# Design review: a minibinder against a SnoaL-like domain-containing protein

The surface that this binder covers on its target, a SnoaL-like domain-containing protein, combines exposed helix faces, part of a strand and several loops, including the C-terminal tail. Phenylalanines and other nonpolar side chains lie there among charged ones.

Target sequence: MRKGLILFGLAMLPATALGAVEPAVHADQREGTMENSTEHNIAVVKQMIAAWEERDADAIAEMFTEDGVLHSVMIDPIKGREAIRPRMAFLVDNASEMKLNVRNWAVTGNTVFIEREDEFVFKGHAGKVPVVGVLVIEGDKVAEWREYYDRAELLEAMGVEGDF

Starting binder, 74 residues: MTEKEKEVIIAKLQFLEFEIIFDLSDAFKGIKAAEKSDDGEKAKEIIKELREIKKGLKETLDEVRAVKKAVKAL

Backbone model:
Amino acid sequence: MRKGLILFGLAMLPATALGAVEPAVHADQREGTMENSTEHNIAVVKQMIAAWEERDADAIAEMFTEDGVLHSVMIDPIKGREAIRPRMAFLVDNASEMKLNVRNWAVTGNTVFIEREDEFVFKGHAGKVPVVGVLVIEGDKVAEWREYYDRAELLEAMGVEGDF
Amino acid sequence: MTEKEKEVIIAKLQFLEFEIIFDLSDAFKGIKAAEKSDDGEKAKEIIKELREIKKGLKETLDEVRAVKKAVKAL
């Protein structure tokens, strides 16, 4: 009974009818905006995580929209896919191991929250750091990725010593 | 210069800052290690050389930061 009623036939028809049929059906949404399913948005973030764990700078960059933003909130944002690409290359080309161990997921609309612990070996230095990421999904890509972490803790985990 | 070009330049300057921070850290660690050494005269020479390297790296970092600030103001 659960398969024939809930998952696909009727739920998809009302959502499709709402999105396709009437301006009044669009009234409770921002016009011209379509919301992805929770499962889809999680899948996009999982694909981004896989690109990081494979240390593939081009795959990471291509997962952003053209005007996508990567922003560790305590430093200047990196705006645009082509600005993100060389920064990702610097990070992943100097890493011999990279793991993004997600502890908790939350989703609201097209926004995905991941609480995680990153584990890595960067320039021969093994480290780990807790991070909260907030990813805004547009279609199959990330439009904005905000990163919340302690910068001194991250630099220390990456093997940095001194006050600079 | 377009806004897109400006953001690419800022990102490149930001990761140069990051790379210089690692080099400064290495110089700092080398000085600390030499200060703990019992090798007297050799340790003094190493510390002197590393302090000069660290000074040059810090001056380069300051210039990169100044250029980034100037680019952000355009």
């Amino acid at each position: 009974m659960r398969k024939g009623l809930i998952l696909f036939g009727l739920a998809m028809l009302p959502a499709t009818a709402l999105g396709a049929v009437e301006p009044a059906v669009h009234a409770d949404q921002r016009e011209g905006t379509m919301e992805n399913s929770t499962e889809h948005n999680i899948a996009v973030v999982k694909q981004m995580i896989a690109a990081w764990e494979e240390r593939d700078a081009d795959a990471i960059a291509e997962m952003f929209t053209e005007d996508g933003v990567l922003h560790s909130v305590m430093i200047d944002p990196i705006k645009g896919r082509e600005a993100i690409r060389p920064r990702m290359a610097f990070l992943v080309d100097n890493a011999s191991e990279m793991k993004l161990n997600v502890r908790n997921w939350a989703v609201t609309g097209n926004t995905v929250f991941i609480e995680r612990e990153d584990e890595f070996v960067f320039k021969g230095h093994a480290g780990k750091v807790p991070v909260v990421g907030v990813l805004v999904i547009e279609g199959d890509k990330v439009a904005e990725w905000r990163e919340y972490y302690d910068r001194a803790e991250l630099l220390e985990a990456m093997g940095v010593e001194g006050d600079f | 210069m377009t806004e897109k070009e400006k953001e690419v330049i800022i990102a490149k300057l930001q990761f140069l800052e990051f790379e210089i921070i690692f080099d400064l850290s290495d110089a700092f660690k080398g000085i600390k290690a030499a200060e703990k050494s019992d090798d007297g005269e050799k340790a003094k020479e190493i510390i002197k050389e590393l302090r000069e390297i660290k000074k040059g790296l810090k001056e380069t970092l300051d210039e990169v930061r100044a250029v980034k600030k100037a680019v952000k103001a355009l």

All structures and binding outcomes described here were predicted by computation, and none was measured.

In the starting design, the binder's first helix ran from target Glu66 and Lys79, across Arg87 and Phe90, to the tail between Gly159 and Phe164. From the second helix, binder Lys68 and Lys72 formed salt bridges with target Asp76. Each round altered the incumbent, meaning the best design up to that point, and every change was made to the binder.

## Round 1: E7Q

Binder Glu7 rested against target Lys79, and E7Q removed its charge while keeping its shape. Computed binding stayed about level, and the change was not kept. Gln7 still met Lys79, while binder Lys4 gained a salt bridge to target Asp67. The charge at position 7 appeared dispensable.

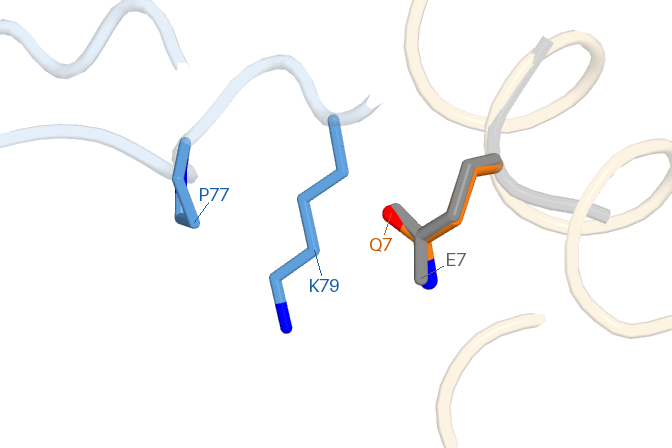
E7Q beside target Pro77 and Lys79, with the old side chain in gray, the new one in orange and target residues in blue. In every panel, a dashed line is a polar contact in that particular model; a bond that most other predictions lack is treated as absent in the text.

## Round 2: F22V

F22V put a small branched side chain in place of a ring that touched target Phe122, Met158 and Val160. The variant scored about even with the incumbent, which stayed. Val22 met target Phe90 and Lys123 instead. Elsewhere, binder Glu7 gained a salt bridge to target Lys79, binder Ile10 reached target Asp76, and binder Gln14 traded its hydrogen bond with target Arg87 for contact with Ile75. These adjustments may have offset the missing ring.

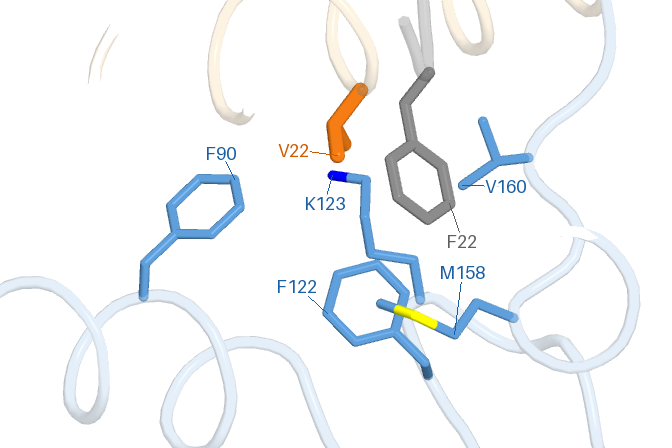
F22V among target Phe90, Phe122, Lys123, Met158 and Val160.

## Round 3: Q14I and S25T

Q14I replaced a glutamine hydrogen-bonded to target Arg87 and the Asp76 backbone. S25T added a methyl group to a serine that lay against target Val160 and Glu161 and bonded to the latter's backbone. The pair came out far behind in the prediction and was dropped. The model could not place the binder with confidence. Lost hydrogen bonds or crowding at the tail could have been responsible, but neither change was tested alone.

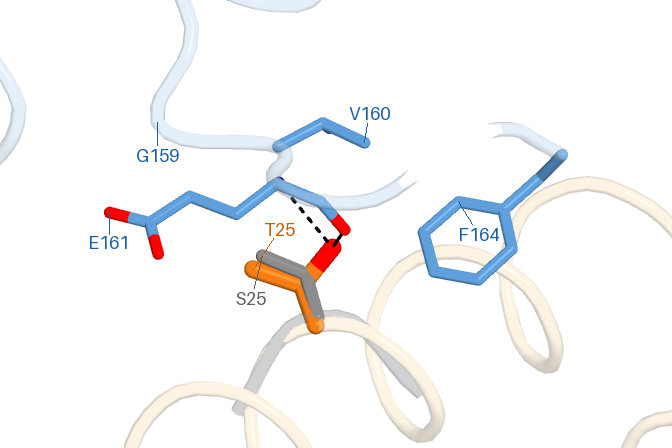
S25T with target Gly159, Val160, Glu161 and Phe164.

## Round 4: I21W

Binder Ile21 sat against target Val160 and Phe164, and I21W introduced a much larger aromatic side chain. Computed binding went down, so isoleucine remained. Trp21 touched target Arg151 and Leu155 rather than the tail, and binder Phe15 lost contact with target Pro86. The indole was probably too bulky for the space beside the tail.

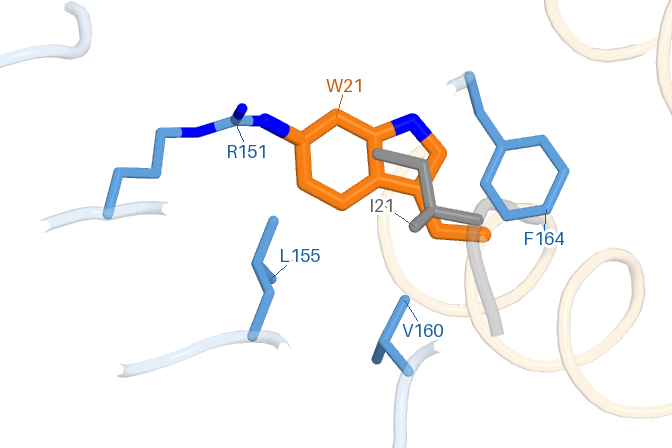
I21W with target Arg151, Leu155, Val160 and Phe164.

## Round 5: S25K

S25K placed a long, positive side chain where binder Ser25 had met target Val160 and hydrogen-bonded to the Glu161 backbone. By the model, this variant was far less likely to bind, and it was set aside. No reliable bound arrangement emerged. Although lysine might seem a natural partner for Glu161, a close approach to the tail's backbone probably suited a small residue better.

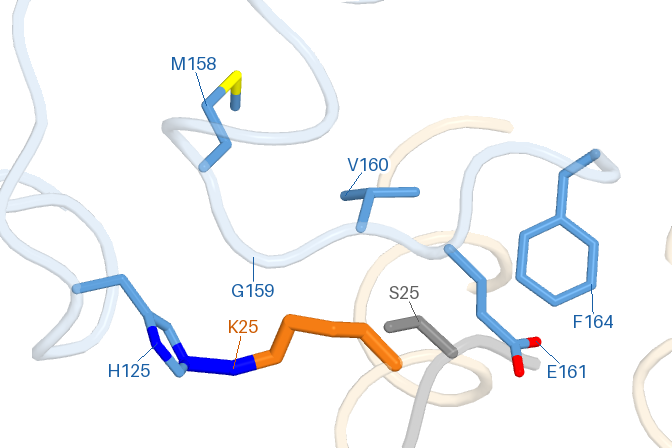
S25K near target His125, Met158, Gly159, Val160, Glu161 and Phe164.

## Round 6: I21P

I21P put proline within the first helix, replacing the isoleucine that touched target Val160 and Phe164. The variant scored above the incumbent and took its place.

Pro21 kept the Phe164 contact, and the binder shifted on the target. Binder Phe18 reached target Leu91, and binder Asp26 formed a salt bridge with target Lys123. In exchange, binder Glu7 left target Lys79, and binder Gln14 lost its hydrogen bonds to target Asp76 and Arg87. Proline usually strains or bends a helix, but here its compact ring or a local bend may have seated the neighboring residues better.

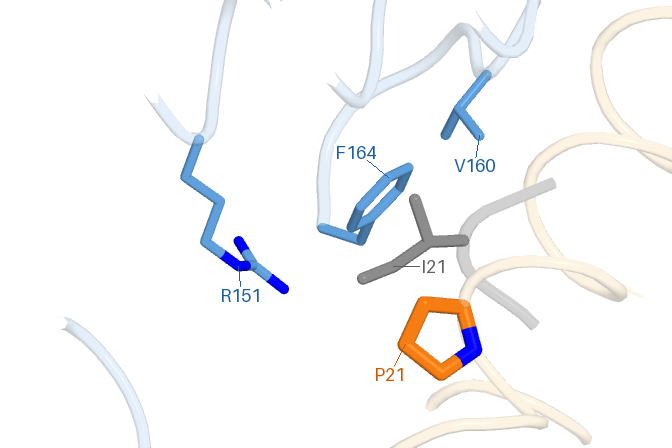
I21P with target Arg151, Val160 and Phe164.

## Round 7: F18D

In the new incumbent, binder Phe18 lay against target Arg87, Phe90 and Leu91. F18D exchanged it for a short acid. Computed binding fell steeply, and the change was rejected. Asp18 formed salt bridges with target Arg87 and Arg151 but touched neither Phe90 nor Leu91. The binder also shifted, regaining target Lys79 through Glu7 while losing the bridge from its Asp26 to target Lys123. The new charge pairs apparently could not repay the loss of nonpolar burial.

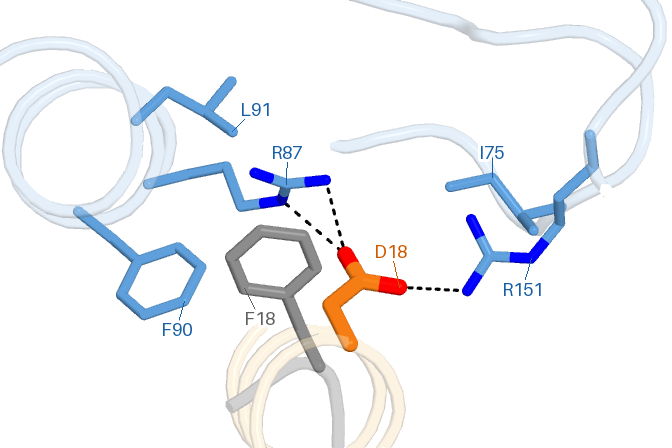
F18D among target Ile75, Arg87, Phe90, Leu91 and Arg151.

## Round 8: E7Q and F18D

E7Q altered a glutamate that by now had no stable target partner, while F18D removed the ring touching target Arg87, Phe90 and Leu91. Together they scored far below the incumbent and were discarded. Gln7 touched target Lys79, and binder Phe22 reached target Leu155. Asp18 again paired with target Arg87 and Arg151, and binder Asp26 again lost its salt bridge. Given round 7, F18D was the likely cause.

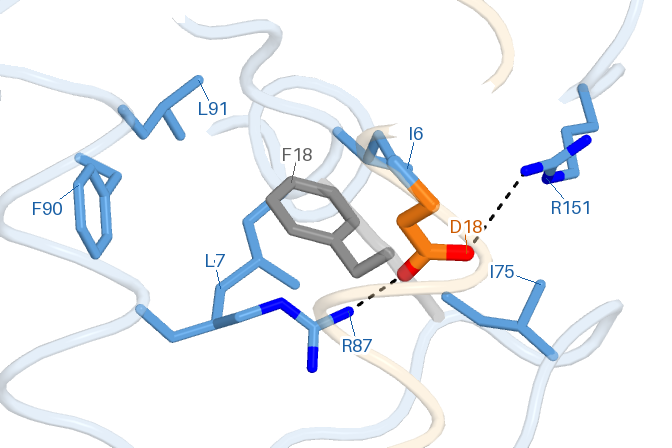
F18D in the variant also carrying E7Q, with target residues including Ile75, Arg87, Phe90, Leu91 and Arg151.

## Round 9: F18D and L24M

F18D, again replacing the ring beside target Arg87, Phe90 and Leu91, was combined with L24M, at a leucine that only grazed target Phe164. The prediction put this pair far behind, and neither change was carried forward. Met24 made fuller contact with Phe164, while Asp18 repeated its arginine salt bridges and binder Asp26 parted from target Lys123. Extra contact at the tail evidently did not compensate for losing Phe18.

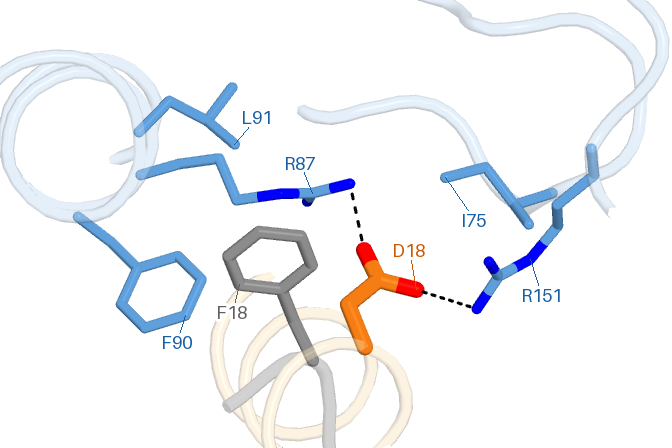
F18D in the variant also carrying L24M, with target Ile75, Arg87, Phe90, Leu91 and Arg151.

## Round 10: P21E

Binder Pro21 rested on target Phe164, and P21E substituted a flexible acid that fits readily into helices. The variant was much less likely to bind, by the model, so proline stayed. Glu21 still touched Phe164 and formed a salt bridge with target Arg151. The binder moved, and its Lys4 and Glu7 paired with target Asp67 and Lys79, respectively. Losing the seating that proline allowed, or putting charge beside a nonpolar ring, may have outweighed these additions.

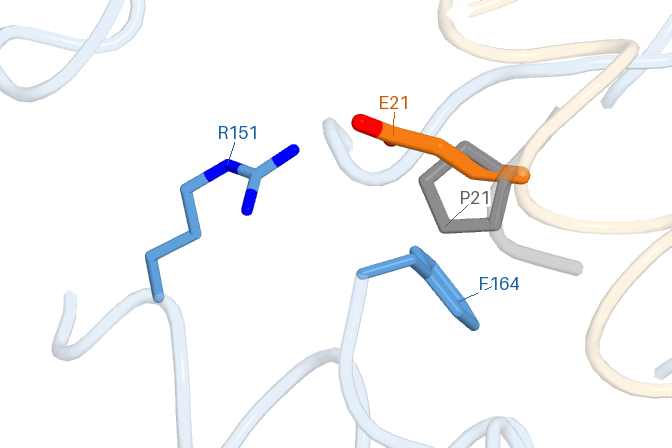
P21E with target Arg151 and Phe164, the old binder superimposed on the new pose.

## Round 11: E19F

E19F offered an aromatic ring where binder Glu19 leaned on target Phe90. It scored below the incumbent and was not adopted. Phe19 also touched Phe90, but binder Phe15 lost its own contact with that residue. The new ring may have displaced a neighbor without adding useful packing.

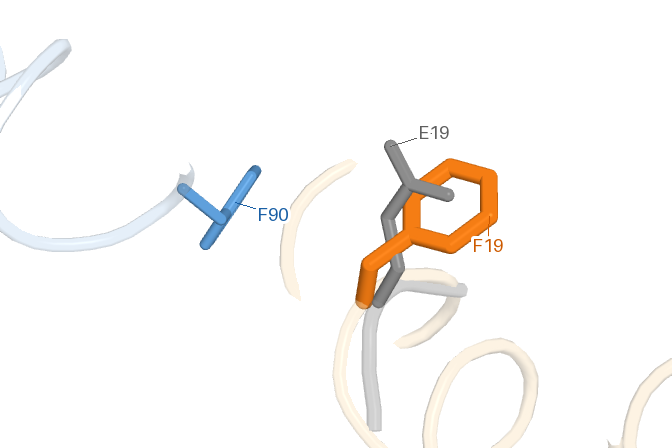
E19F beside target Phe90.

## Round 12: L24M and K44E

L24M replaced the leucine that brushed target Phe164, and K44E reversed a charge on the second helix that had no lasting contact with the target. Computed binding was essentially unchanged, and the incumbent stood. Met24 settled against Phe164, while Glu44 found no partner. Both positions seemed tolerant, although opposing effects could have canceled.

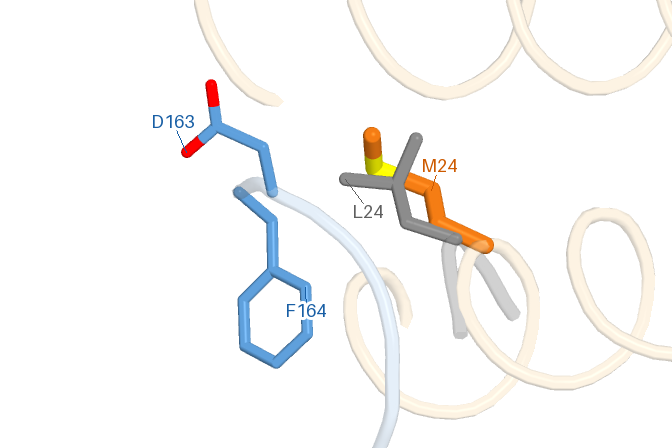
L24M beside target Asp163 and Phe164.

## Round 13: F18H

F18H put a smaller, polar ring where binder Phe18 contacted target Arg87, Phe90 and Leu91. This variant came out far behind in the prediction, and phenylalanine was retained. His18 touched target Ile75 and Arg87 and hydrogen-bonded to the arginine, but lost Phe90 and Leu91. As with aspartate, polar bonding appeared a poor substitute for covering that hydrophobic patch.

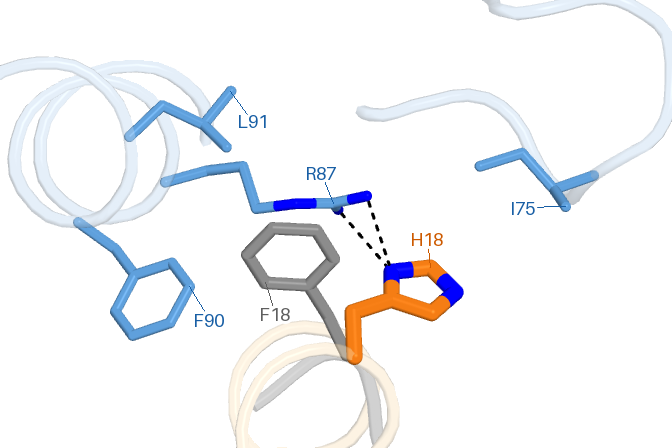
F18H among target Ile75, Arg87, Phe90 and Leu91.

## Round 14: F22M

Binder Phe22 now spanned target Phe90, Phe122, Met158 and Val160. F22M replaced its ring with a flexible nonpolar chain. Computed binding dropped sharply, and the change was discarded. Met22 held only Phe90 and Val160. Losing Phe122 and Met158 may have mattered, yet valine had lost them without penalty in round 2. The shift that came with Pro21 might have made the ring more important, but the contacts alone did not explain the difference.

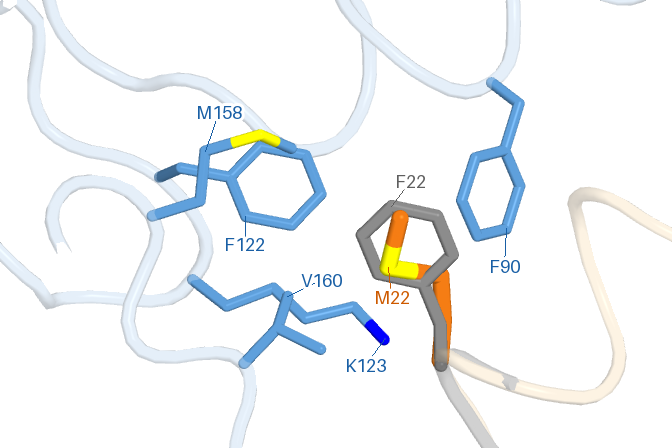
F22M among target Phe90, Phe122, Lys123, Met158 and Val160.

## Round 15: E19T and F22L

E19T shortened a side chain lying against target Phe90, and F22L replaced the ring that met target Phe90, Phe122, Met158 and Val160. The pair scored below the incumbent and was dropped. Thr19 kept Phe90, Leu22 kept the ring's partners except Met158, and binder Ala11 reached target Ala83. Leucine may have filled the site less completely, though its effect could not be separated from that of threonine.

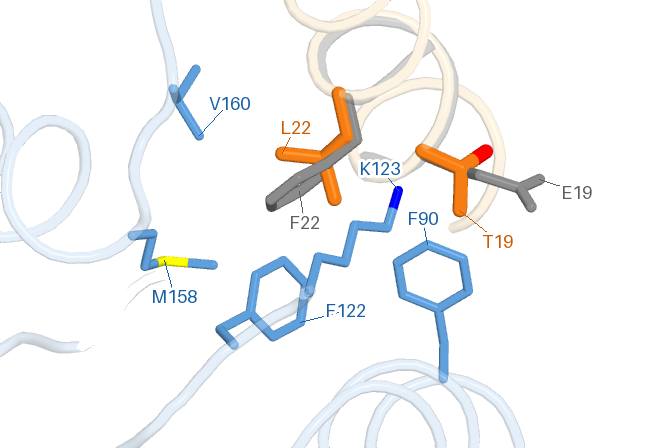
F22L and E19T with target Phe90, Phe122, Lys123, Met158 and Val160.

## Round 16: F15N and F28K

F15N put a small amide in place of a ring lying on target Pro86, Arg87 and Phe90. F28K put lysine in place of a ring beside target Glu161 and Gly162. The pair came out ahead in the prediction, and both changes joined Pro21 in the incumbent.

Asn15 hydrogen-bonded to target Arg87 and the Ala83 backbone. Lys28 lay against Glu161 without forming a salt bridge. Polar side chains may have suited these partly polar surroundings better, but neither change could be credited individually.

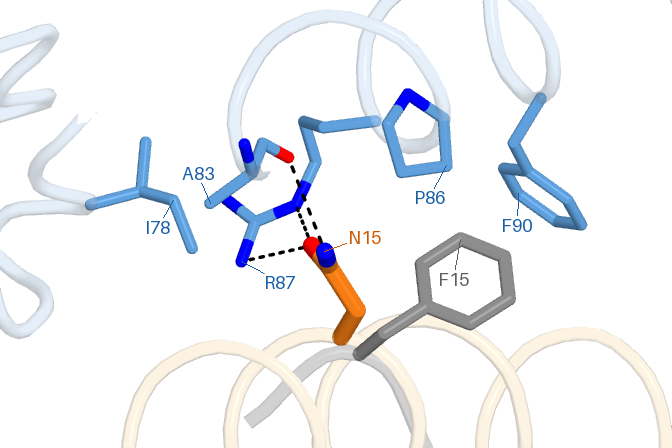
F15N with target Ile78, Ala83, Pro86, Arg87 and Phe90.

## Round 17: S25Y

S25Y introduced a large ring where binder Ser25 touched target Val160 and Glu161 and bonded to the Glu161 backbone. By the model, the variant was less likely to bind, and serine stayed. Tyr25 contacted target Gly159, Val160 and Glu161 and hydrogen-bonded to the Gly159 backbone. Binder Lys29 lost its own bond to that backbone, and both it and binder Lys28 lost contact with Glu161. The larger residue probably crowded its neighbors off the tail.

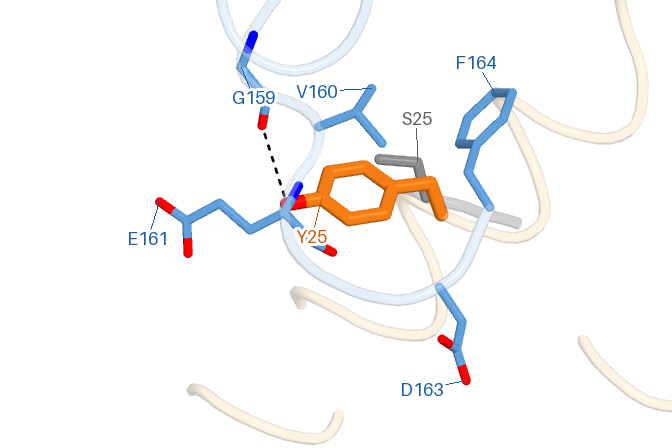
S25Y with target Gly159, Val160, Glu161, Asp163 and Phe164.

## The final design

The best design came from round 16 and carried I21P, F15N and F28K. Its computed binding was far above that of the starting design, and its interface was predicted with confidence.

Final sequence: MTEKEKEVIIAKLQNLEFEIPFDLSDAKKGIKAAEKSDDGEKAKEIIKELREIKKGLKETLDEVRAVKKAVKAL

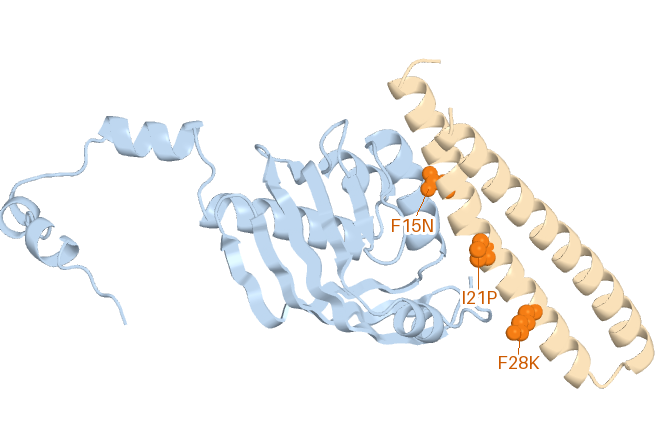
The whole final complex, with the target in pale blue, the binder in pale orange and side chains that differ from the start as orange spheres.

## What this target wants from a binder

The predictions favored a helix with a nonpolar center. Binder Phe18 covered target Ile75, Arg87, Phe90 and Leu91, while binder Phe22 spanned target Phe90, Phe122, Met158 and Val160. Along the target's tail, they favored compact binder residues: Pro21 against Phe164, and Ser25 bonded to the Glu161 backbone.

Around that center, the preferred design was polar, with binder Asn15 and Lys28 favored as a pair. Binder Gln14 and Lys29 bonded to the backbone of target Pro77 and Gly159, respectively. Salt bridges ran from binder Lys4 to target Asp67, and likewise from Asp26 to Lys123, Lys32 to Glu161, and Lys68 and Lys72 to Asp76, though none was tested directly. Binder positions 7, 24 and 44 appeared tolerant of the changes tried.

The predictions argued against polar residues at binder position 18, tryptophan or glutamate at 21, long or bulky side chains at 25, and phenylalanine at 19. With Pro21 in place, they also favored leaving Phe22 alone. New salt bridges did not rescue any variant that gave up Phe18 or Pro21.